Scientist: The target is L-dopachrome isomerase from the pear hybrid Pyrus ussuriensis x Pyrus communis: MPTFNLFTDVPVDGVVASDILKDATKAVSKIIGKPESYVMILLNRTLPIASACTEEPAVYAELISIGSIGPGVNEKLSSTIAEVLETKLSIDSSRSYIKFYDVERSFFGFNGSTF

The starting binder is a nanobody, numbered sequentially along its chain: DVQLVESGGGLVQAGGSLRVSCAASGRIFDFSRMGWFRQAPGKEREFVAAIGGILDYKYYADSVKGRFTISRDSAKNTVYLQMNSLKPEDTAVYYCAAQDFRNTGSAGNEELYSYWGQGTQVTVSS

Modelled complex:
């Protein structure tokens, strides 16, 4: 159950937000190798962010997955998501950060239980 | 080893069309950004077009928008540049290039491309 949580200071309108959600879902599904129906994307927009002492456009993100990630997969995710954000939001990839969390099933709750 | 081999160059009349191809072999990832650059005699090499990432995002220089179309055939590991409405100023050596698996930065920044082909000549006569 990949969960991707995006935070940006860019004000993103509803049409662009929908495009990002769609493209991010496709990217995560293809790279991790799980159906799109298993992917959750959250886009938190218009948040104050300071990075490298500026408030220029930036992104912080977290990807949480029960397995199916690692050094090679994580590089593909980082590259592809950076491309999405550059293309859709004009955010320089040098101001985009992703933290990857590989979690145990028992640490991820779903449907009133764990996985 | 990554090798990029361009083909399809030649002589064409102004207003005509030509399709150039770039076949990739070796250990290039099928989602790596691939691009076309061109260099006319006495000029700096310039960006033409790129297609990149898992999502096949497409990028074009302003001078070719609406006339050139980039596409990818993943099954053949080949990228195509369809060039329509050709002008004499399109005359150049066309180079195929590929980034590593990192598809970051400007698609037109040639410093980000790790692999380069030998080029194919396109000549547009009046």

How does it sit?

Colleague: Mainly against two helical stretches of the target, D23 to I31 and E75 to K88. The binder's CDR2 spans both, while CDR1 and CDR3 meet the second. These structures and all effects on binding come from computation, with nothing measured.

Scientist: The first round is G53L+L55G+Y59W, all in CDR2. G53 grazes the target's E83, L55 packs against its D23 and K26, and Y59 hydrogen-bonds to its E83 and T87. What would you expect for binding strength?

Colleague: Probably a large drop. No reliable pose emerges, so the cause is uncertain, though glycine gives up leucine's packing and tryptophan lacks tyrosine's hydroxyl. The starting design remains the parent, our best so far.

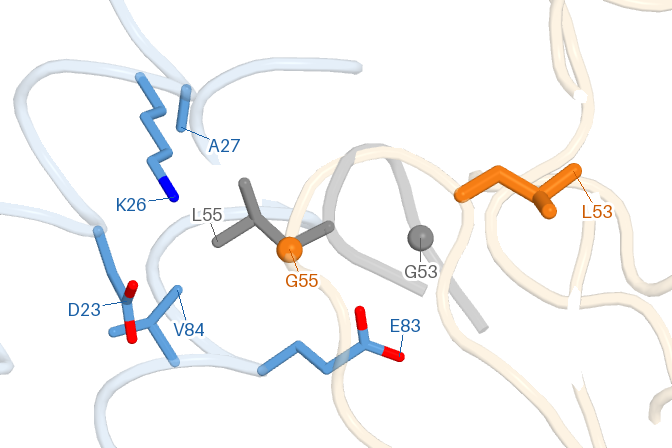
L55G and G53L near the target's D23, K26 and E83, with old side chains gray, new ones orange and target residues blue. In every panel, a dashed line is a polar contact in that particular model; the text follows the consensus of the predictions, so the two can differ.

Scientist: Does F31P+L55Q+T104L weaken or strengthen the grip? F31 rests on the target's K76, L55 on D23 and K26, and T104 on A82 and S93.

Colleague: It weakens the predicted grip greatly, leaving no trustworthy pose. Proline may distort CDR1, and polar glutamine may pack less well than leucine, but neither is isolated.

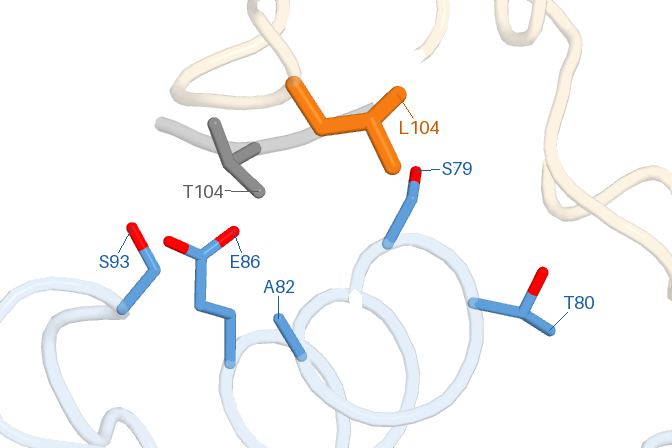
T104L, overlaid on the parent's pose, near the target's A82 and S93.

Scientist: Consider L55F+Y57R+R102Y+G105S. Beside L55, Y57 hydrogen-bonds to the target's D23 and packs on D23, E83, V84 and T87. R102 forms a salt bridge with E75, and G105's backbone bonds to E86. Is binding lower or higher afterward?

Colleague: Far lower, by prediction, with no dependable pose. Losing both a broadly packed ring and a charge pair could explain it.

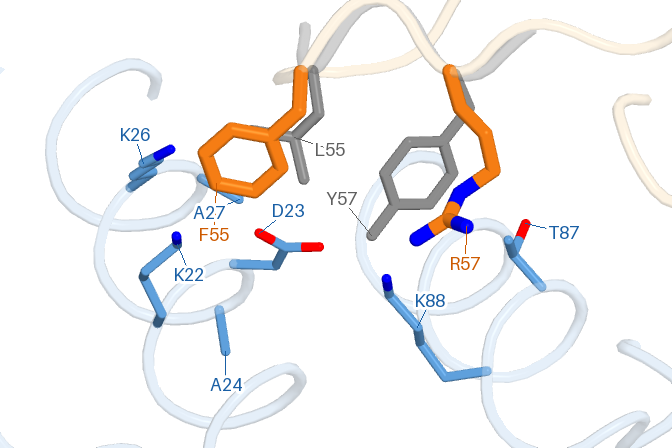
L55F and Y57R, overlaid on the parent's pose, near the target's D23, K26 and T87.

Scientist: Suppose R33F+G53E+Y57V were present. R33 pairs with the target's E83, G53 brushes it, and Y57 reaches from D23 to T87. Would the binder be poorer?

Colleague: Yes, much poorer in the prediction, and its placement is uncertain. Removing a positive charge and adding a negative one near E83 plausibly hurts, as may shortening Y57.

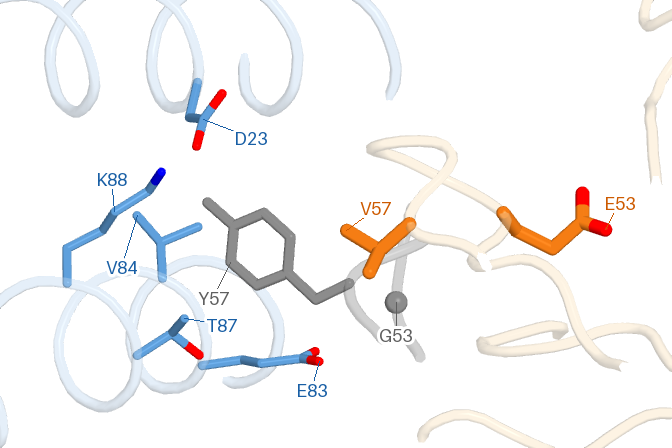
Y57V and G53E near the target's D23, E83 and T87.

Scientist: Would G52S+G108P bind any differently from the parent? G52 only skims the target's E83, and G108 in CDR3 has no lasting contact.

Colleague: Yes, more strongly, as modelled, so this becomes the parent. The edited positions gain no contacts, but the binder's I54 adds a backbone hydrogen bond to the target's K30 and packing on T80. That comes despite F31 leaving K76 and the binder's R72 nearing the like-charged K30. Replacing flexible glycines may steady the loops.

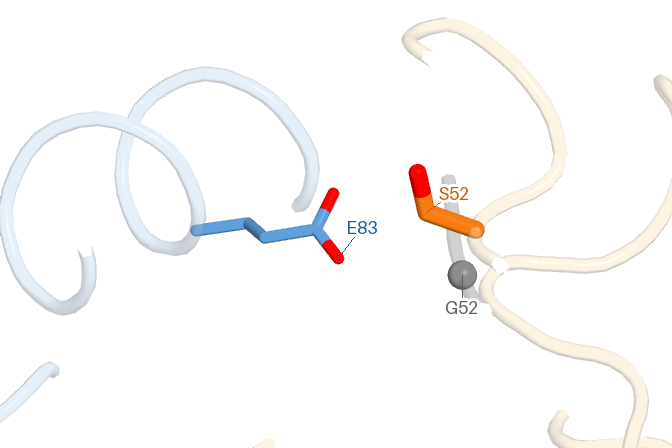
G52S beside the target's E83.

Scientist: What do you expect from I54Q+F101S? I54 packs on the target's A27, K30, I31 and T80, with its backbone bond to K30. F101 lies against K76 and S79.

Colleague: Probably weaker binding. Q54 keeps the backbone bond and packs on I31, K76 and T80, but loses A27. S101 hardly reaches E75 and S79. The binder's S52 gains a hydrogen bond to E83, which apparently cannot offset the lost hydrophobic packing.

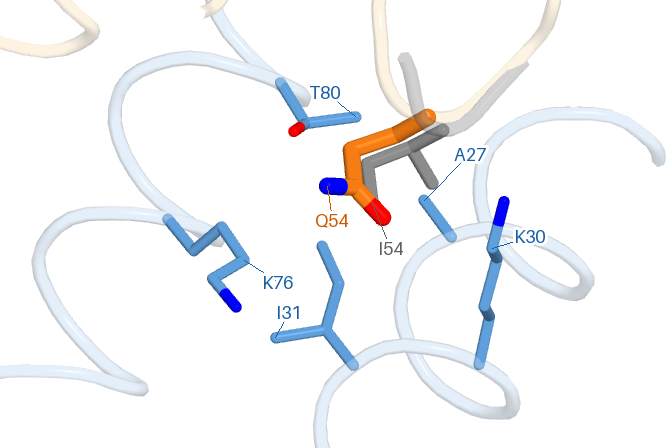
I54Q among the target's A27, K30, I31, K76 and T80.

Scientist: Does F29D+D56G+D100T+T104A loosen or tighten the grip? F29 glances off the target's K76 and T104 off S93, while neither aspartate makes steady contact.

Colleague: It tightens the predicted grip, giving a new parent. D29 forms a salt bridge with the target's K30, S52 bonds to E83, and F101 packs on E75, though I54 stops packing on K30. G56 and T100 stay clear, and A104 just brushes S79. The charge pair may help, as may shedding acids against a site rich in carboxylates.

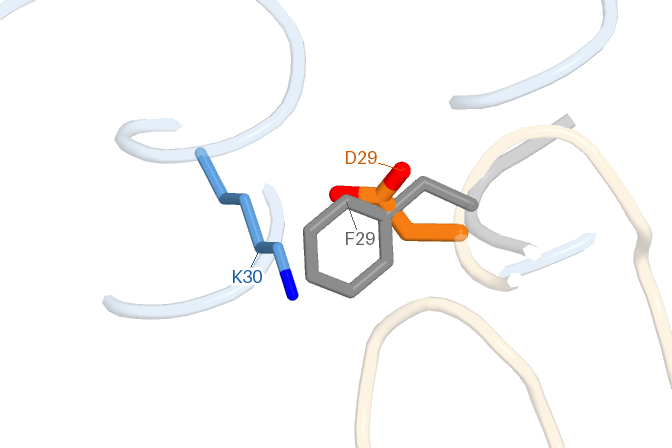
F29D beside the target's K30.

Scientist: Is binding lower or higher after D29E+R33E+G53I+I54L? D29 pairs with the target's K30 and R33 with E83. G53 grazes K30, while I54 bonds to it and packs on A27, I31 and T80.

Colleague: Much lower, as computed. E33 puts a negative charge beside E83, a likely source of repulsion. E29 and I53 hold no contact, and L54 packs on A27, K30 and I31 without the backbone bond. The binder also loses links from D30 to K76, S32 to S79 and L55 to A27, although Y59 gains a bond to T87.

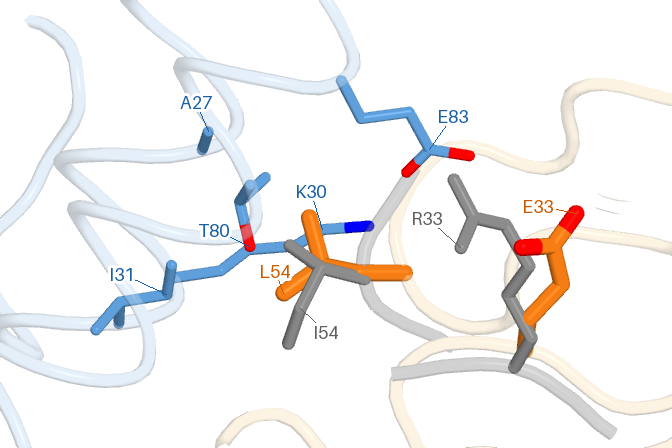
I54L and R33E near the target's K30, I31 and E83.

Scientist: With F31L+G53L+G105R, would the binder be poorer? F31 and G105 now have no steady partner, and G53 only grazes the target's K30.

Colleague: No, it is predicted to be better, and becomes the parent. L31 and L53 make no steady contact, and R105 merely skims E86 and S93. D29 trades its K30 salt bridge for a backbone bond to K76, and I54 packs on K30 again, while D30 and S32 lose their bonds. These contacts don't clearly explain the gain. Still, G53L, part of the first round's setback, is tolerable in this company.

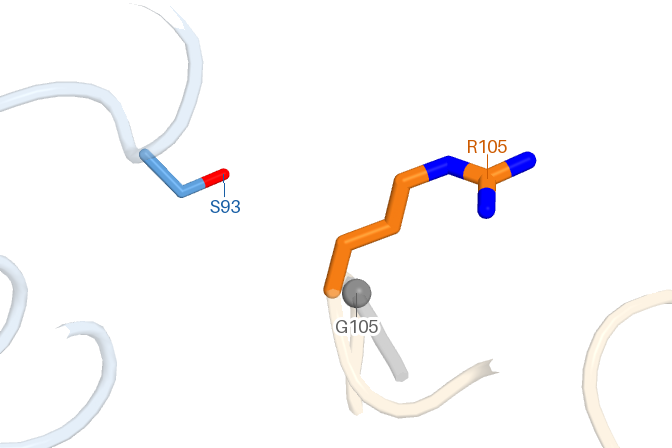
G105R near the target's S93.

Scientist: Would D29F+L55T change anything? D29 has that backbone bond to the target's K76, and L55 packs on D23, K26, A27 and T80.

Colleague: Yes, modelled binding is weaker. F29 keeps the backbone bond, whereas T55 packs on and hydrogen-bonds to E83 instead of leucine's partners. Giving up packing across both helices is the likelier cost, though losing the charge at 29 may matter.

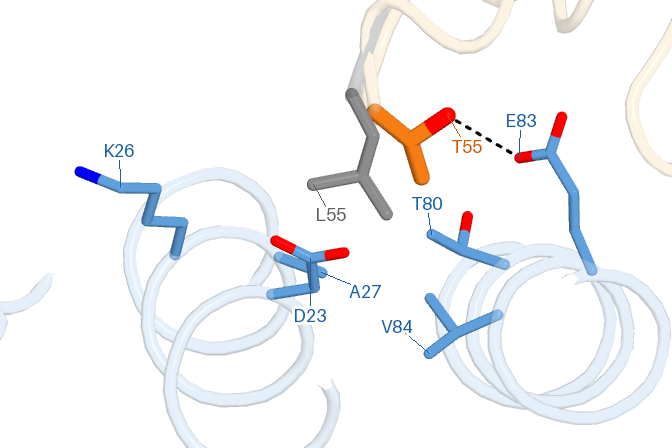
L55T near the target's D23, K26, A27, T80 and E83.

Scientist: What should S32L+Y57T+F101Y+R102L do? S32 brushes the target's S79, and Y57 contacts D23, E83, V84 and T87. F101 packs on K76 and S79 with a backbone bond to S79, and R102 pairs with E75.

Colleague: Probably weaken binding sharply. The pose shifts: L32 meets K76, T57 retains only E83, Y101 scarcely touches the target, and L102 moves to S79, T80 and E83. The binder's N103 and A104 gain bonds to S93 and E86, seemingly poor compensation for the lost anchors.

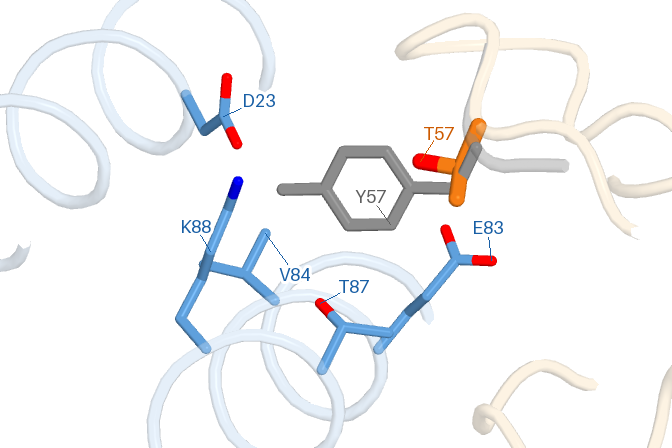
Y57T near the target's D23, E83, V84 and T87.

Scientist: Does S32A+E111N weaken or strengthen the grip? S32 lightly touches the target's S79, and E111 has no steady partner.

Colleague: Neither; the predicted grip is essentially unchanged, and the parent stays. Neither new residue holds a contact, and L55 slips off D23. Both positions appear peripheral.

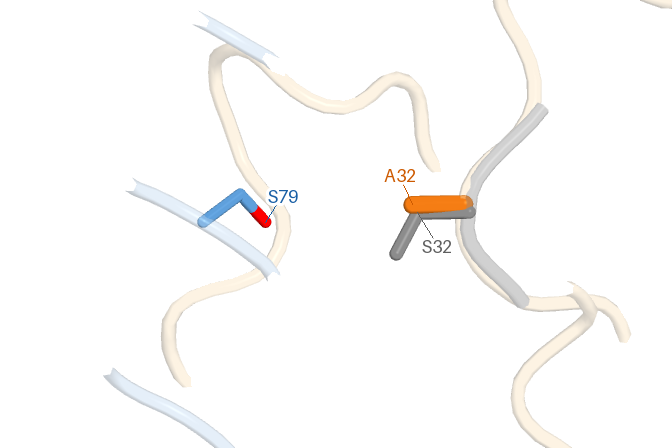
S32A near the target's S79.

Scientist: Is binding lower or higher after S52E+L55I+Y59R+A104V? S52 and Y59 hydrogen-bond to the target's E83, L55 spans both helices, and A104 grazes S79.

Colleague: Lower, by prediction. I55 keeps leucine's partners, adding V84 and a backbone bond to K26, and Y57 gains K88. But R59 and V104 lack steady contacts, and E52 presses an acid against E83. Losing the hydroxyl bonds to E83 probably outweighs the extra packing.

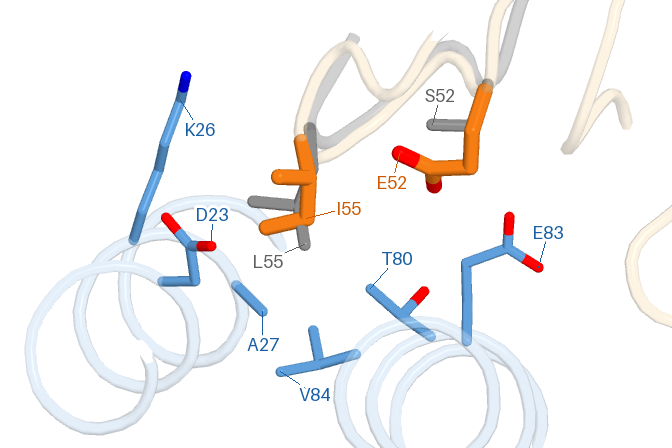
L55I and S52E near the target's K26, E83 and V84.

Scientist: Suppose we had S52Y+Y57K+Y59A+A104Q. S52, Y57 and Y59 all contact the target's E83, Y57 also bonds to D23, and A104 skims S79. A poorer binder?

Colleague: Yes, far poorer in the prediction, with no credible pose. Much of the support around E83 changes at once, and tyrosine may be too bulky at 52.

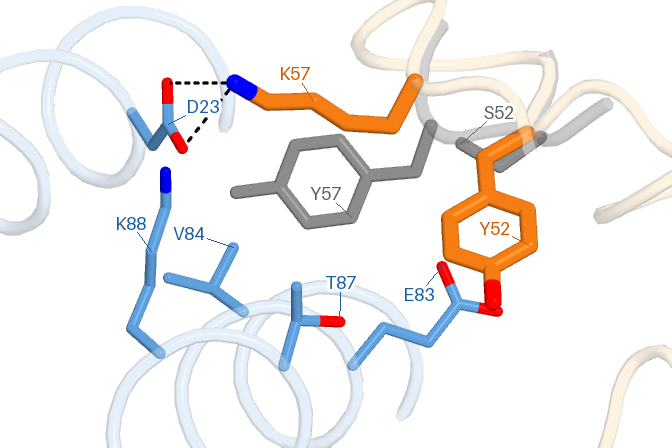
Y57K and S52Y near the target's D23, E83 and T87.

Scientist: Would S52R+L55Y+F101N+R102I bind differently? S52 bonds to the target's E83, L55 packs across the helices, F101 covers K76 and S79, and R102 pairs with E75.

Colleague: Yes, it is expected to bind far more weakly, and no pose is convincing. Larger side chains may crowd CDR2 while CDR3 gives up its ring and its salt bridge.

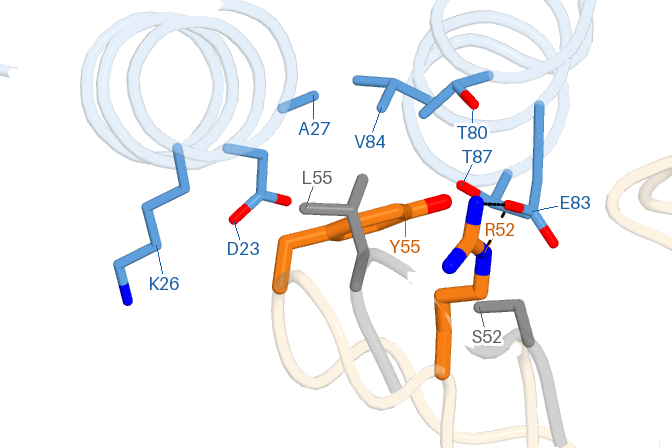
L55Y and S52R near the target's D23, K26 and E83.

Scientist: What would you expect from Y59R+F101N+R105Y? Y59 bonds to the target's E83, F101 lies on K76 and S79, and R105 skims E86 and S93.

Colleague: Probably much weaker binding. R59 again finds no steady partner, despite the acid nearby. N101 packs on E75 and K76 but loses S79, Y105 remains marginal, and L55 leaves D23. The lost bonds to E83 and S79 are plausible causes.

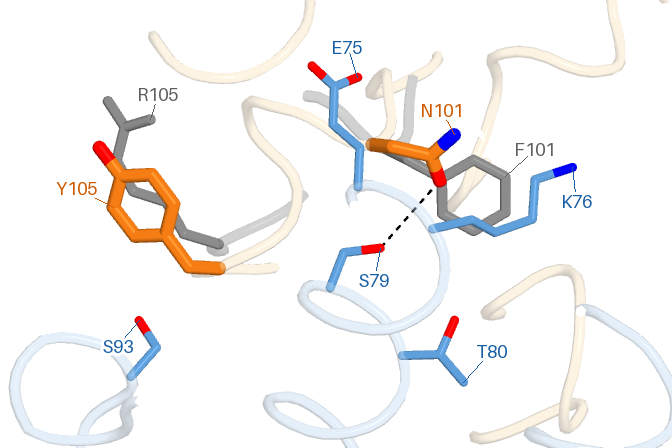
F101N and R105Y near the target's E75, K76, S79 and S93.

Scientist: Which design comes out best overall?

Colleague: The one carrying G52S+G108P, F29D+D56G+D100T+T104A and F31L+G53L+G105R. It has a confidently modelled interface and is predicted to bind far better than the start: DVQLVESGGGLVQAGGSLRVSCAASGRIDDLSRMGWFRQAPGKEREFVAAISLILGYKYYADSVKGRFTISRDSAKNTVYLQMNSLKPEDTAVYYCAAQTFRNARSAPNEELYSYWGQGTQVTVSS

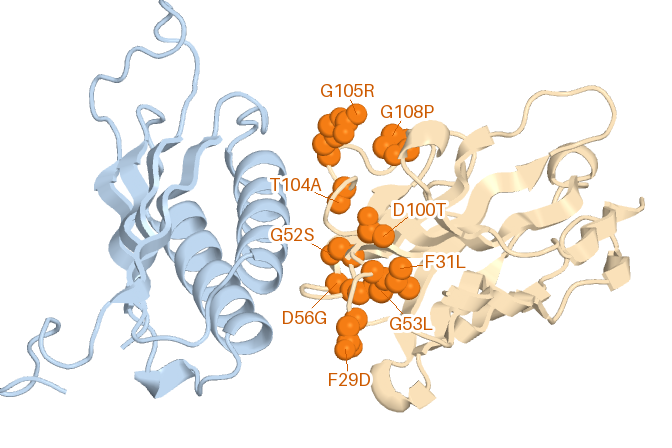
The whole final complex, with the target pale blue, the binder pale orange and side chains that differ from the start as orange spheres.

Scientist: So what does this target want from a binder?

Colleague: The predictions favor surrounding the target's E83 with a positive R33 and the hydroxyls of a small S52 and an aromatic Y59. They favor aliphatic I54 and L55 across the target's A27, K30, I31 and T80, with Y57 bonding to D23 and covering V84 and T87. In CDR3, they favor F101's ring on K76 and S79, and R102's charge at E75.

The predicted gains come from editing around those anchors, often where contact is slight, perhaps by adjusting loop shape. The predictions disfavor acids beside E83, bulk at 52, polar replacements at 54 and 55, and giving up the rings at 57, 59 and 101. Since every round combines edits, each single-residue preference remains an inference.